# Fitting a nanobody to a patch of grease and charge

How do you cover a few greasy side chains when they are surrounded by charges of both signs? That is the problem posed by this site on an Asp23/Gls24 family envelope stress response protein from Streptomyces. Leucine, isoleucine and valine sit on helices among arginines, lysines and glutamates, and a binder has to accommodate them all.

The target sequence: MSTDVTERPPVRERGATTVADRVVAKISAQAAKEALGGVPEGGHRPHASVVVHRDAARISVSLELDYPTDVGRRCGAVRARVRGRVEELVGMEVHEVAVHVERLHSPRTAPAARKGRLA

The starting nanobody: QVQLQESGGGLVQAGGSLRLSCAVSGITFSIYNVYWYRQAPGKQRELVAIITDDGDPIYADSAKGRFTISRDNTKNTVYLQMDNLKPEDTAVYYCNAKRRRLNYWGQGTQVTVSS

Predicted structure:
């Protein structure tokens, strides 16, 4: 009964045919921020780029982290949240989420921020 | 019984404004992500905006800067404020609520923007 509006668009049309790559990128960046619990003080919010091919996405996320931290675990959480959120919100298969750590922030260290790459 | 009821469509001149509403019943509205899609004749349905269950909006480029999505969980309603409307915004606009594998659609409301 809840879906008796039978003229609804079919599931087969979801994802890649109706959602622009830039929207997927915005979703990815927001998901990364959620996984991190925010943005490091003095840092920039995550940003993402997305390539879509045959209804599957390859996503690259650039972000910054507080340090010290378990970088591998944090990046794994970002990958998982981005994949889950894109699949949930867009219905698109995600082949890859590559995470680039652009900077590490230390509240007690003079500007020691340093770019890192983990994917 | 789940119902999504769109309203607020109509005929408007270019440059004008409309506010669409999607009233939702039969679900725990606050935990659903809600979408506005649109479909012009002969075209694929395209995403316009999303409002997540946390209340965060996400816009397609066609909507950015002109449209505002919002939700009122006390009224179980999602709004799409559309400003500076253009003839290319002419379409049937659909409300869509999703959570996990649950996916509900409204029947749509026509928006026609004349030049």
């Amino acid at each position: 009964m809840s879906t008796d509006v039978t003229e609804r668009p079919p599931v087969r049309e979801r994802g890649a045919t109706t959602v622009a790559d830039r929207v997927v990128a915005k979703i990815s960046a927001q998901a990364a921020k959620e996984a991190l619990g925010g943005v490091p003080e003095g840092g920039h919010r995550p940003h993402a780029s997305v390539v879509v091919h045959r209804d599957a996405a390859r996503i690259s996320v650039s972000l910054e982290l507080d340090y010290p931290t378990d970088v591998g675990r944090r990046c794994g959480a970002v990958r998982a949240r981005v994949r889950g959120r894109v699949e949930e919100l867009v219905g698109m298969e995600v082949h890859e989420v590559a995470v680039h750590v652009e900077r590490l922030h230390s509240p007690r260290t003079a500007p020691a921020a340093r770019k890192g790459r983990l994917a | 019984q789940v119902q999504l009821q769109e309203s607020g469509g109509g005929l408007v001149q270019a440059g004008g404004s409309l506010r669409l509403s999607c009233a939702v019943s039969g679900i725990t509205f606050s935990i659903y992500n809600v979408y506005w899609y649109r479909q012009a004749p002969g075209k694929q349905r395209e995403l316009v905006a999303i409002i997540t269950d946390d209340g965060d909006p996400i816009y397609a480029d066609s909507a950015k800067g002109r449209f505002t999505i919002s939700r009122d969980n006390t009224k179980n309603t999602v709004y799409l404020q559309m400003d500076n409307l253009k003839p290319e915004d002419t379409a049937v606009y659909y409300c869509n609520a999703k959570r996990r594998r649950l996916n509900y659609w409204g029947q749509g409301t026509q928006v026609t923007v004349s030049s």

Residues are numbered sequentially along each chain, not by an antibody scheme. Every structure and binding outcome here is computed, and none is measured.

At the start, the binder's CDR1 meets target E88 and L89, while its CDR2 reaches across K26, I27, Q30 and R85. In the binder's framework, L47 pairs backbone to backbone with target T18, and D61 forms salt bridges with target R22 and K26. Each round edits the best design so far, called the template.

## Round 1: N33Y, Y59D and K98V

The binder carrying N33Y, Y59D and K98V is predicted to bind far more poorly than the template. In the template, CDR1's N33 hydrogen-bonds to target E88 and rests on L89, CDR2's Y59 makes a backbone hydrogen bond to target K26, and CDR3's K98 grazes target E88 and L89. The variant cannot be placed reliably, and the blame cannot be divided among its edits.

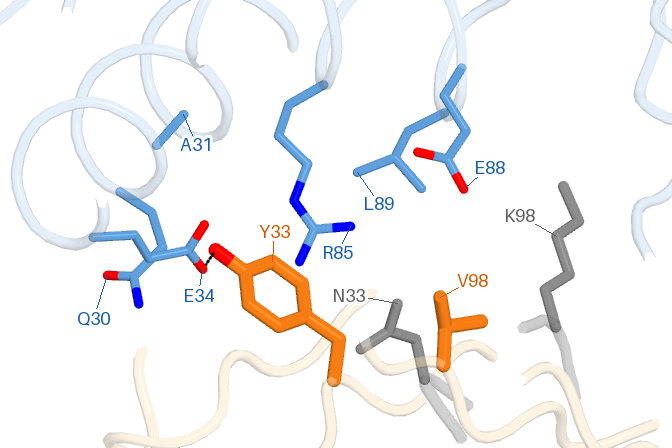
N33Y and K98V near target E88 and L89, with old side chains in gray, new ones in orange and target residues in blue. Dashes in these pictures mark polar contacts in a single prediction; the text follows the consensus of the predictions, so the two can differ.

## Round 2: N33A

If N33A is made, predicted binding is comparable, and the template stays. Alanine keeps the contact with target L89 but gives up the hydrogen bond to E88. The binder shifts, gaining a backbone hydrogen bond from R100 to target E88 and a salt bridge from D54 to target R81, while losing some packing elsewhere. These changes may roughly cancel.

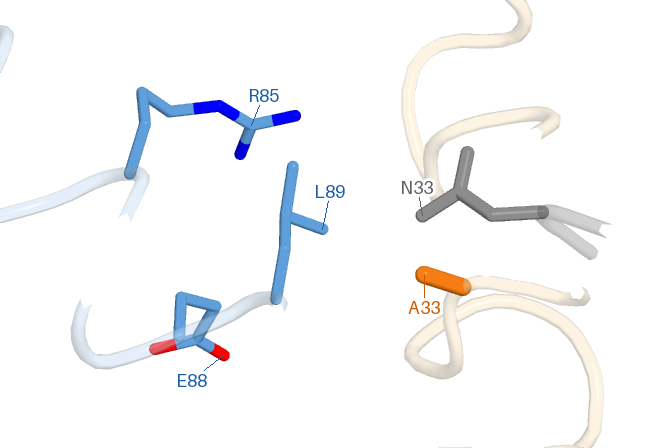
N33A with target R85, E88 and L89.

## Round 3: Y35F

For predicted binding, Y35F is strongly detrimental. Y35, in CDR1, lies against target L89 and hydrogen-bonds to its backbone. Phenylalanine keeps the ring without the hydroxyl, and no dependable pose emerges. Perhaps a bulky ring is a poor fit here unless a polar bond compensates.

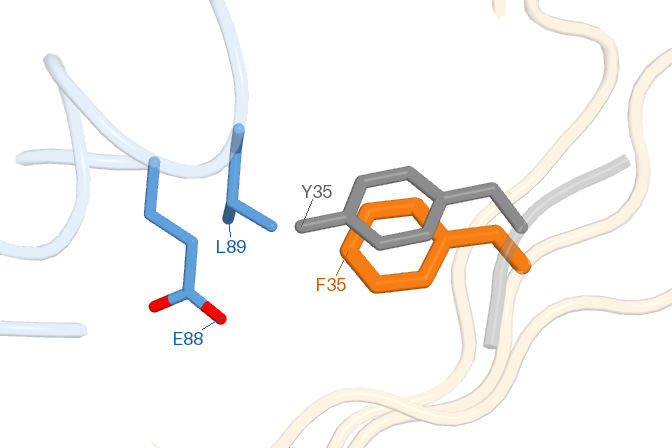
Y35F with target E88 and L89.

## Round 4: I50V

The I50V variant falls far short of the template in predicted binding. CDR2's I50 only just reaches target I27, and valine is a carbon shorter. It may leave a gap at this hydrophobic spot, though the variant's placement is uncertain and so light a contact hardly explains so large a loss.

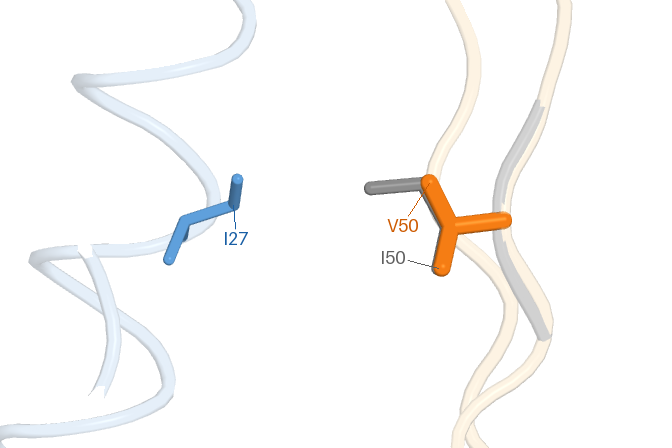
I50V beside target I27, with the variant laid onto the earlier design's pose.

## Round 5: T52V, I58R and N103V

With T52V, I58R and N103V, binding is expected to be much poorer. In the template's CDR2, T52 brushes target R85 and I58 sits against target I27, while CDR3's N103 has no lasting contact. The variant finds no convincing pose. Putting a charge against I27 is a plausible culprit, but that edit is not tested alone.

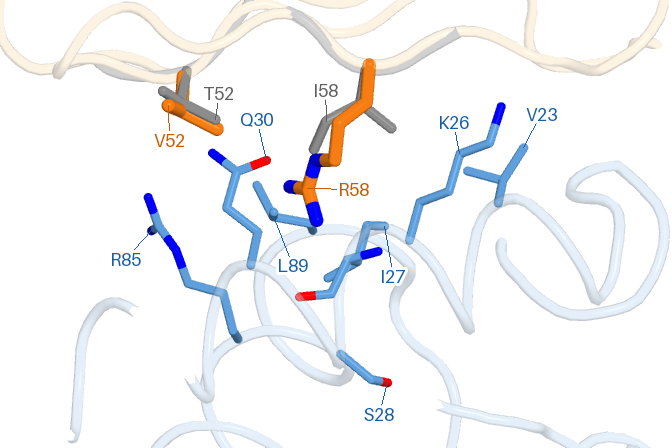
I58R and T52V near target K26, I27 and R85, with the variant laid onto the earlier design's pose.

## Round 6: K98V

K98V on its own is predicted to be very damaging, and again the binder cannot be placed with confidence. Lysine's contact with target E88 and L89 is slight, but valine has neither its reach nor its positive charge, which may matter beside a glutamate. This edit could be enough to account for round 1.

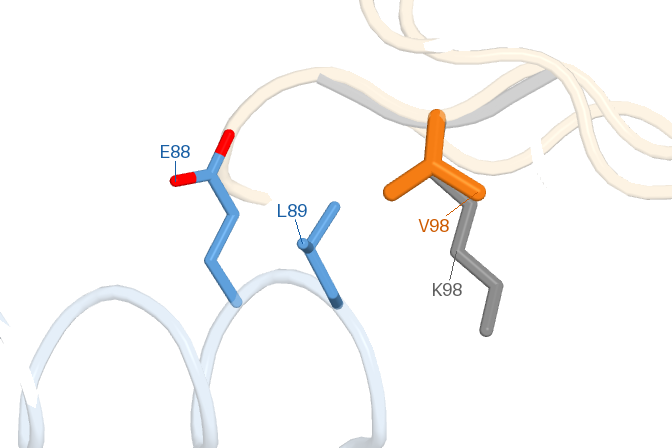
K98V near target E88 and L89, with the variant laid onto the earlier design's pose.

## Round 7: I50L and K98R

The binder carrying I50L and K98R far outperforms the template in predicted binding and takes its place. L50 still only grazes target I27, while R98 extends lysine's light contacts to target V90 and G91. As the pose shifts, framework R45 gains a backbone hydrogen bond with target A16, and binder K64 no longer crowds the like charge of target K26. The gain may come from this reseating, and it belongs to the pair of edits.

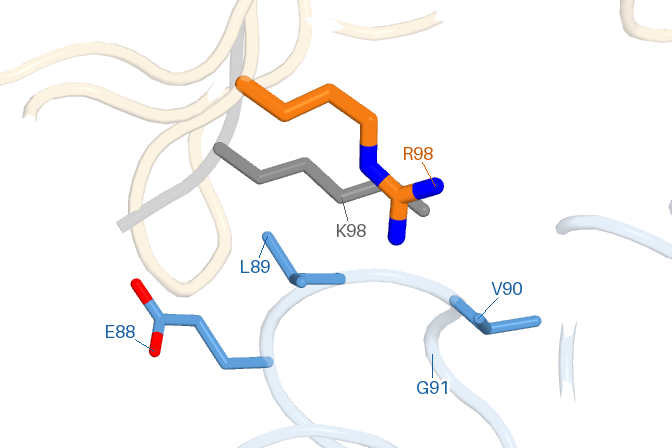
K98R with target E88, L89, V90 and G91.

## Round 8: T52M, Y59Q and R101Y

If T52M, Y59Q and R101Y are made, binding is likely to be far poorer. The binder adopts a different pose, with M52 against target K26, I27 and Q30, where T52 lay on L89. Q59 loses the backbone bond to target K26 and merely brushes V23. In CDR3, Y101 grazes target R85, where R101 had no stable partner. The new contacts apparently do not repay the old.

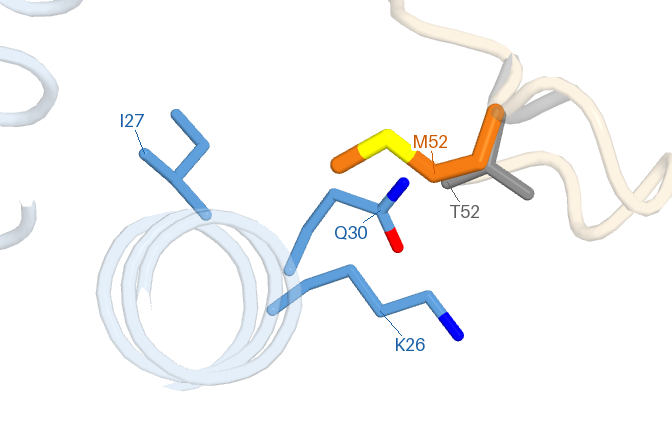
T52M with target K26, I27 and Q30, the old binder laid onto the new pose.

## Round 9: Y35W

For predicted binding, Y35W is a large setback. Tryptophan replaces the tyrosine that touches and hydrogen-bonds to target L89, and no reliable pose remains. A larger ring without the hydroxyl may simply crowd this spot.

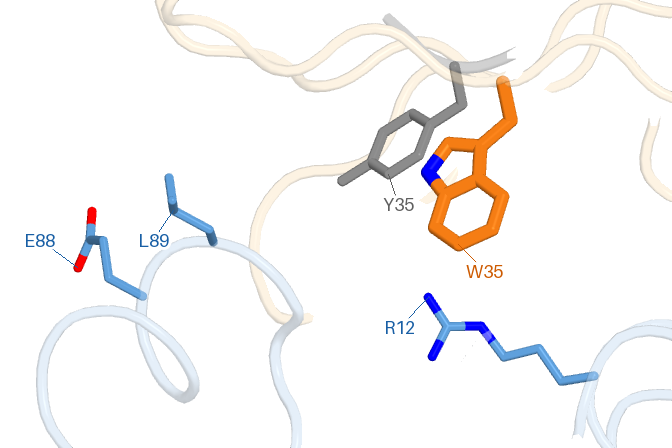
Y35W with target R12, E88 and L89.

## Round 10: R98A, L102E and N103K

The variant with R98A, L102E and N103K in CDR3 is predicted to bind much less well than the template. Alanine loses arginine's light contacts with target residues 88 to 91, and K103 loses asparagine's glancing touch on target T6. Binder position 102 has no consistent contact either way. Shortening residue 98 is a suspect, in keeping with round 6.

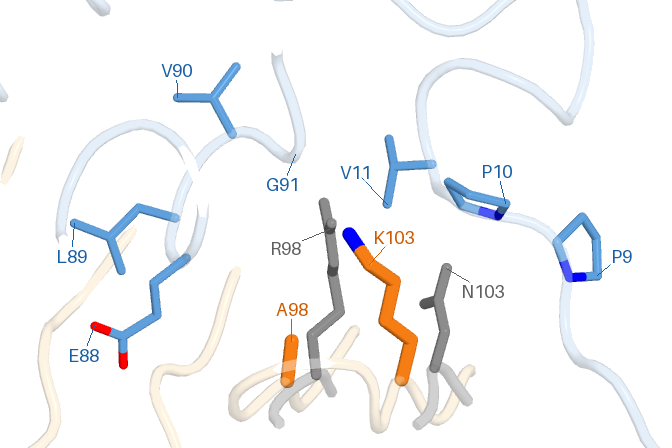
N103K and R98A with target P9 to V11 and E88 to G91.

## Round 11: N33D and N103S

With N33D and N103S, expected binding is far poorer. The binder takes another pose, in which D33 leaves target E88 and L89 for a hydrogen bond to target Q30 and a salt bridge with target K33. S103 loses the faint contact with target T6. Repulsion between the new aspartate and E88 could explain the move.

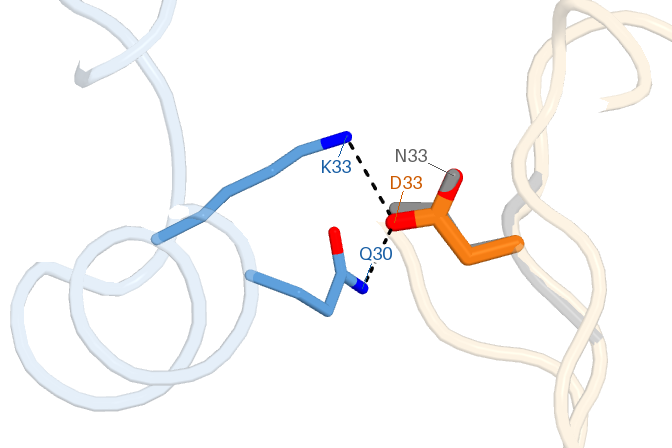
N33D with target Q30 and K33, the old binder laid onto the new pose.

## Round 12: T52A, I58V and R101D

Together, T52A, I58V and R101D are strongly detrimental to predicted binding. In a different pose, A52 has left target L89 and skims K26 and Q30, while V58 has slid off target I27 toward R22 and V23. D101 gains a salt bridge with target R81. Trimming both CDR2 side chains may loosen the hydrophobic fit more than that bridge can offset.

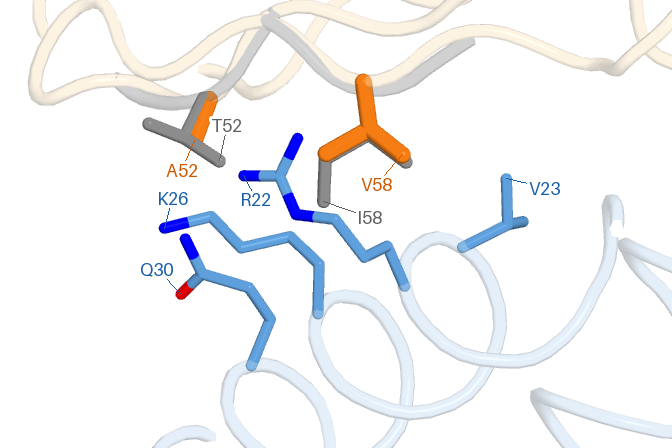
I58V and T52A with target R22, V23, K26 and Q30, the old binder laid onto the new pose.

## Round 13: R98L

The binder carrying R98L trails the template badly in predicted binding. Leucine might seem a natural partner for target L89 and V90, which arginine touches lightly, yet the variant has no trustworthy pose. As with valine, this suggests that the position needs length, positive charge or both.

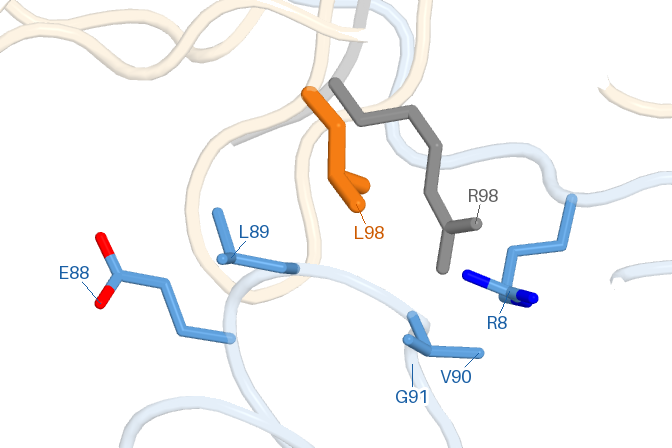
R98L with target R8 and E88 to G91.

## Round 14: N33T, Y35Q and T52I

If N33T, Y35Q and T52I are made, binding is likely to be poorer. T33 stays on target L89 but loses the bond to E88, and Q35 keeps only a light touch on L89. I52 lies against both target R85 and L89. The shifted pose also brings binder L50 onto target I27 and D53 into a salt bridge with target R85. With gains and losses mixed, no single cause stands out.

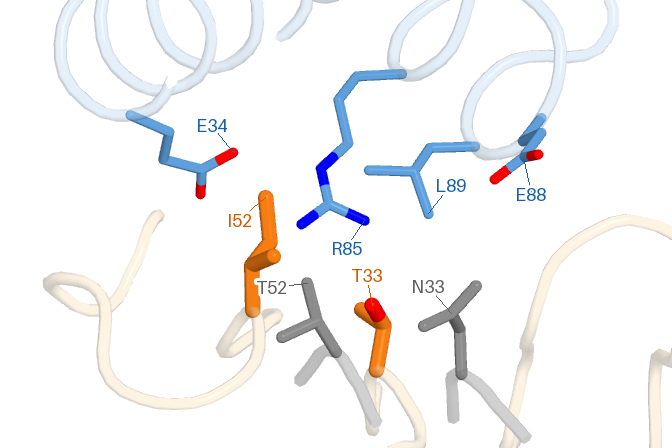
T52I and N33T with target E34, R85, E88 and L89.

## Round 15: Y35L

For predicted binding, Y35L is beneficial, and this variant becomes the template. Leucine gives up the hydrogen bond to target L89 and scarcely touches it, so that bond is dispensable. The binder shifts so that L50 settles on target I27 and D53 pairs with target R85, although binder K64 again approaches target K26.

A smaller, nonpolar side chain may allow a better seating than phenylalanine or tryptophan can. The same contacts appear in round 14, however, so they cannot be the whole explanation.

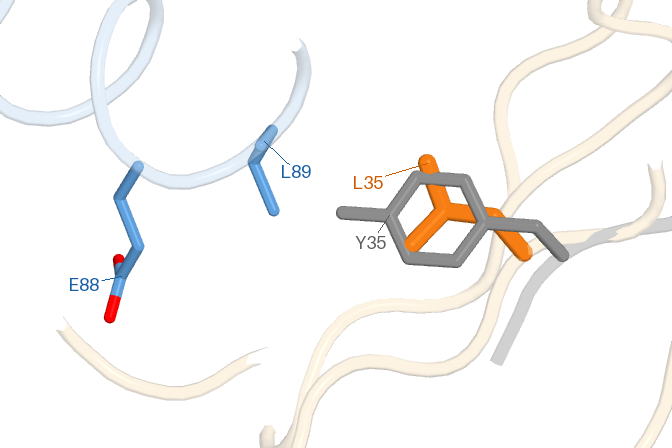
Y35L with target E88 and L89.

## Round 16: N33D and R100E

The variant with N33D and R100E is predicted to bind far worse than the template. In the template, N33 rests on target L89 and CDR3's R100 makes a backbone hydrogen bond to target E88. Both edits bring negative charge toward that glutamate, which may be why no credible pose is found.

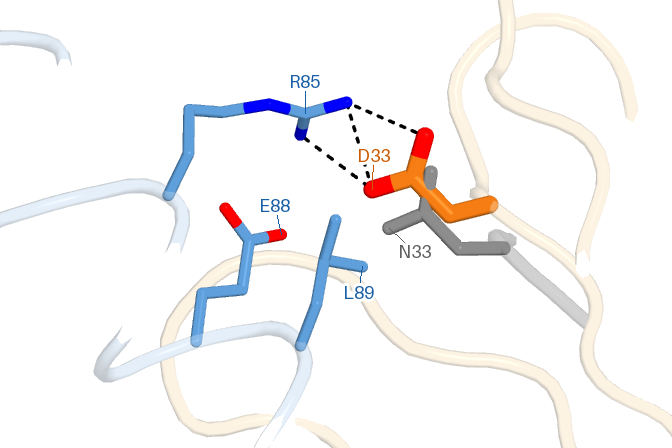
N33D with target R85, E88 and L89.

## Round 17: D54Y, R98Q and R99N

With D54Y, R98Q and R99N, binding is expected to be much weaker. CDR2's Y54 meets target K33 and escapes the repulsion from target E34, but forfeits a salt bridge with R85. Q98 only brushes target L89, where arginine sat firmly, and N99 loses a light contact with target E88. The pose shifts, and binder R100's bond to E88 goes too. Several lost electrostatic attractions may add up.

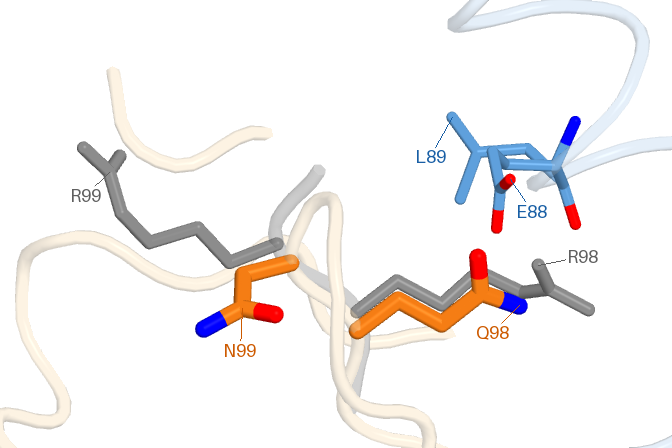
R98Q and R99N with target E88 and L89, the old binder laid onto the new pose.

## Round 18: V34Y, D56Y and R101G

The combination of V34Y, D56Y and R101G benefits predicted binding and becomes the template. In CDR2, D56 sat near the like charge of target E34, whereas Y56 lies against target Q30 and hydrogen-bonds to it. Binder positions 34 and 101 make no lasting contact before or after. D56Y thus offers the most visible explanation, though the other edits could act through loop shape.

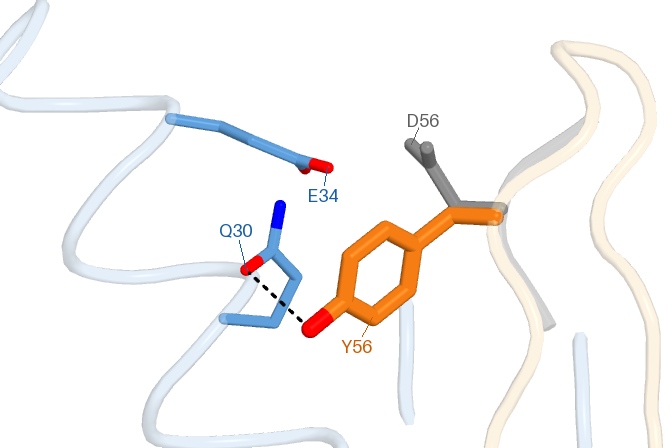
D56Y with target Q30 and E34.

## Round 19: T52E, R98Y and R99E

The binder carrying T52E, R98Y and R99E falls far below the template in predicted binding. The template's T52 and R98 both lie on target L89, and its R99 grazes target E88. The variant cannot be positioned reliably, plausibly because it puts one acid against a leucine and another beside a glutamate, while removing two positive charges.

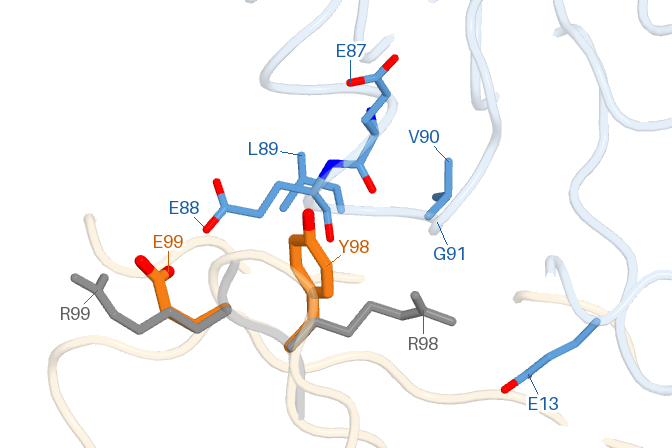
R98Y and R99E near target E87 to G91, with the variant laid onto the earlier design's pose.

## The best design

The best design comes from round 18 and carries V34Y, Y35L, I50L, D56Y, K98R and R101G. Its modelled interface is confident, and it is predicted to bind far better than the starting nanobody.

Its sequence: QVQLQESGGGLVQAGGSLRLSCAVSGITFSIYNYLWYRQAPGKQRELVALITDDGYPIYADSAKGRFTISRDNTKNTVYLQMDNLKPEDTAVYYCNARRRGLNYWGQGTQVTVSS

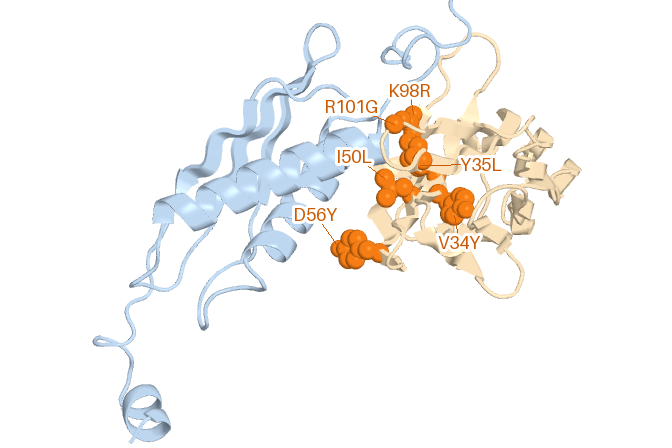
The final complex, with the target in pale blue, the binder in pale orange and side chains that differ from the start as orange spheres.

## What this target wants

The predictions favor covering target I27 with aliphatic side chains, here L50 and I58, and surrounding target L89 with N33, T52 and R98. Binder position 33 tolerates alanine. At position 35, leucine is preferred to the aromatic residues tried, and at position 98 the favored side chain is long and positively charged.

Around this core, the models favor matching each local charge. Binder D53 and D54 pair with target R85, and D61 with target R22 and K26. A neutral Y56 suits target Q30, close to the acidic E34. Backbone hydrogen bonds complete the interface: binder R45 and L47 to the target's loop at A16 to T18, Y59 to target K26, and R100 to target E88.

The predictions disfavor valine at binder position 50, phenylalanine or tryptophan at 35, and uncharged residues at 98. They also argue against acids near target E88 and charges against I27 or L89, although that evidence comes from combined edits.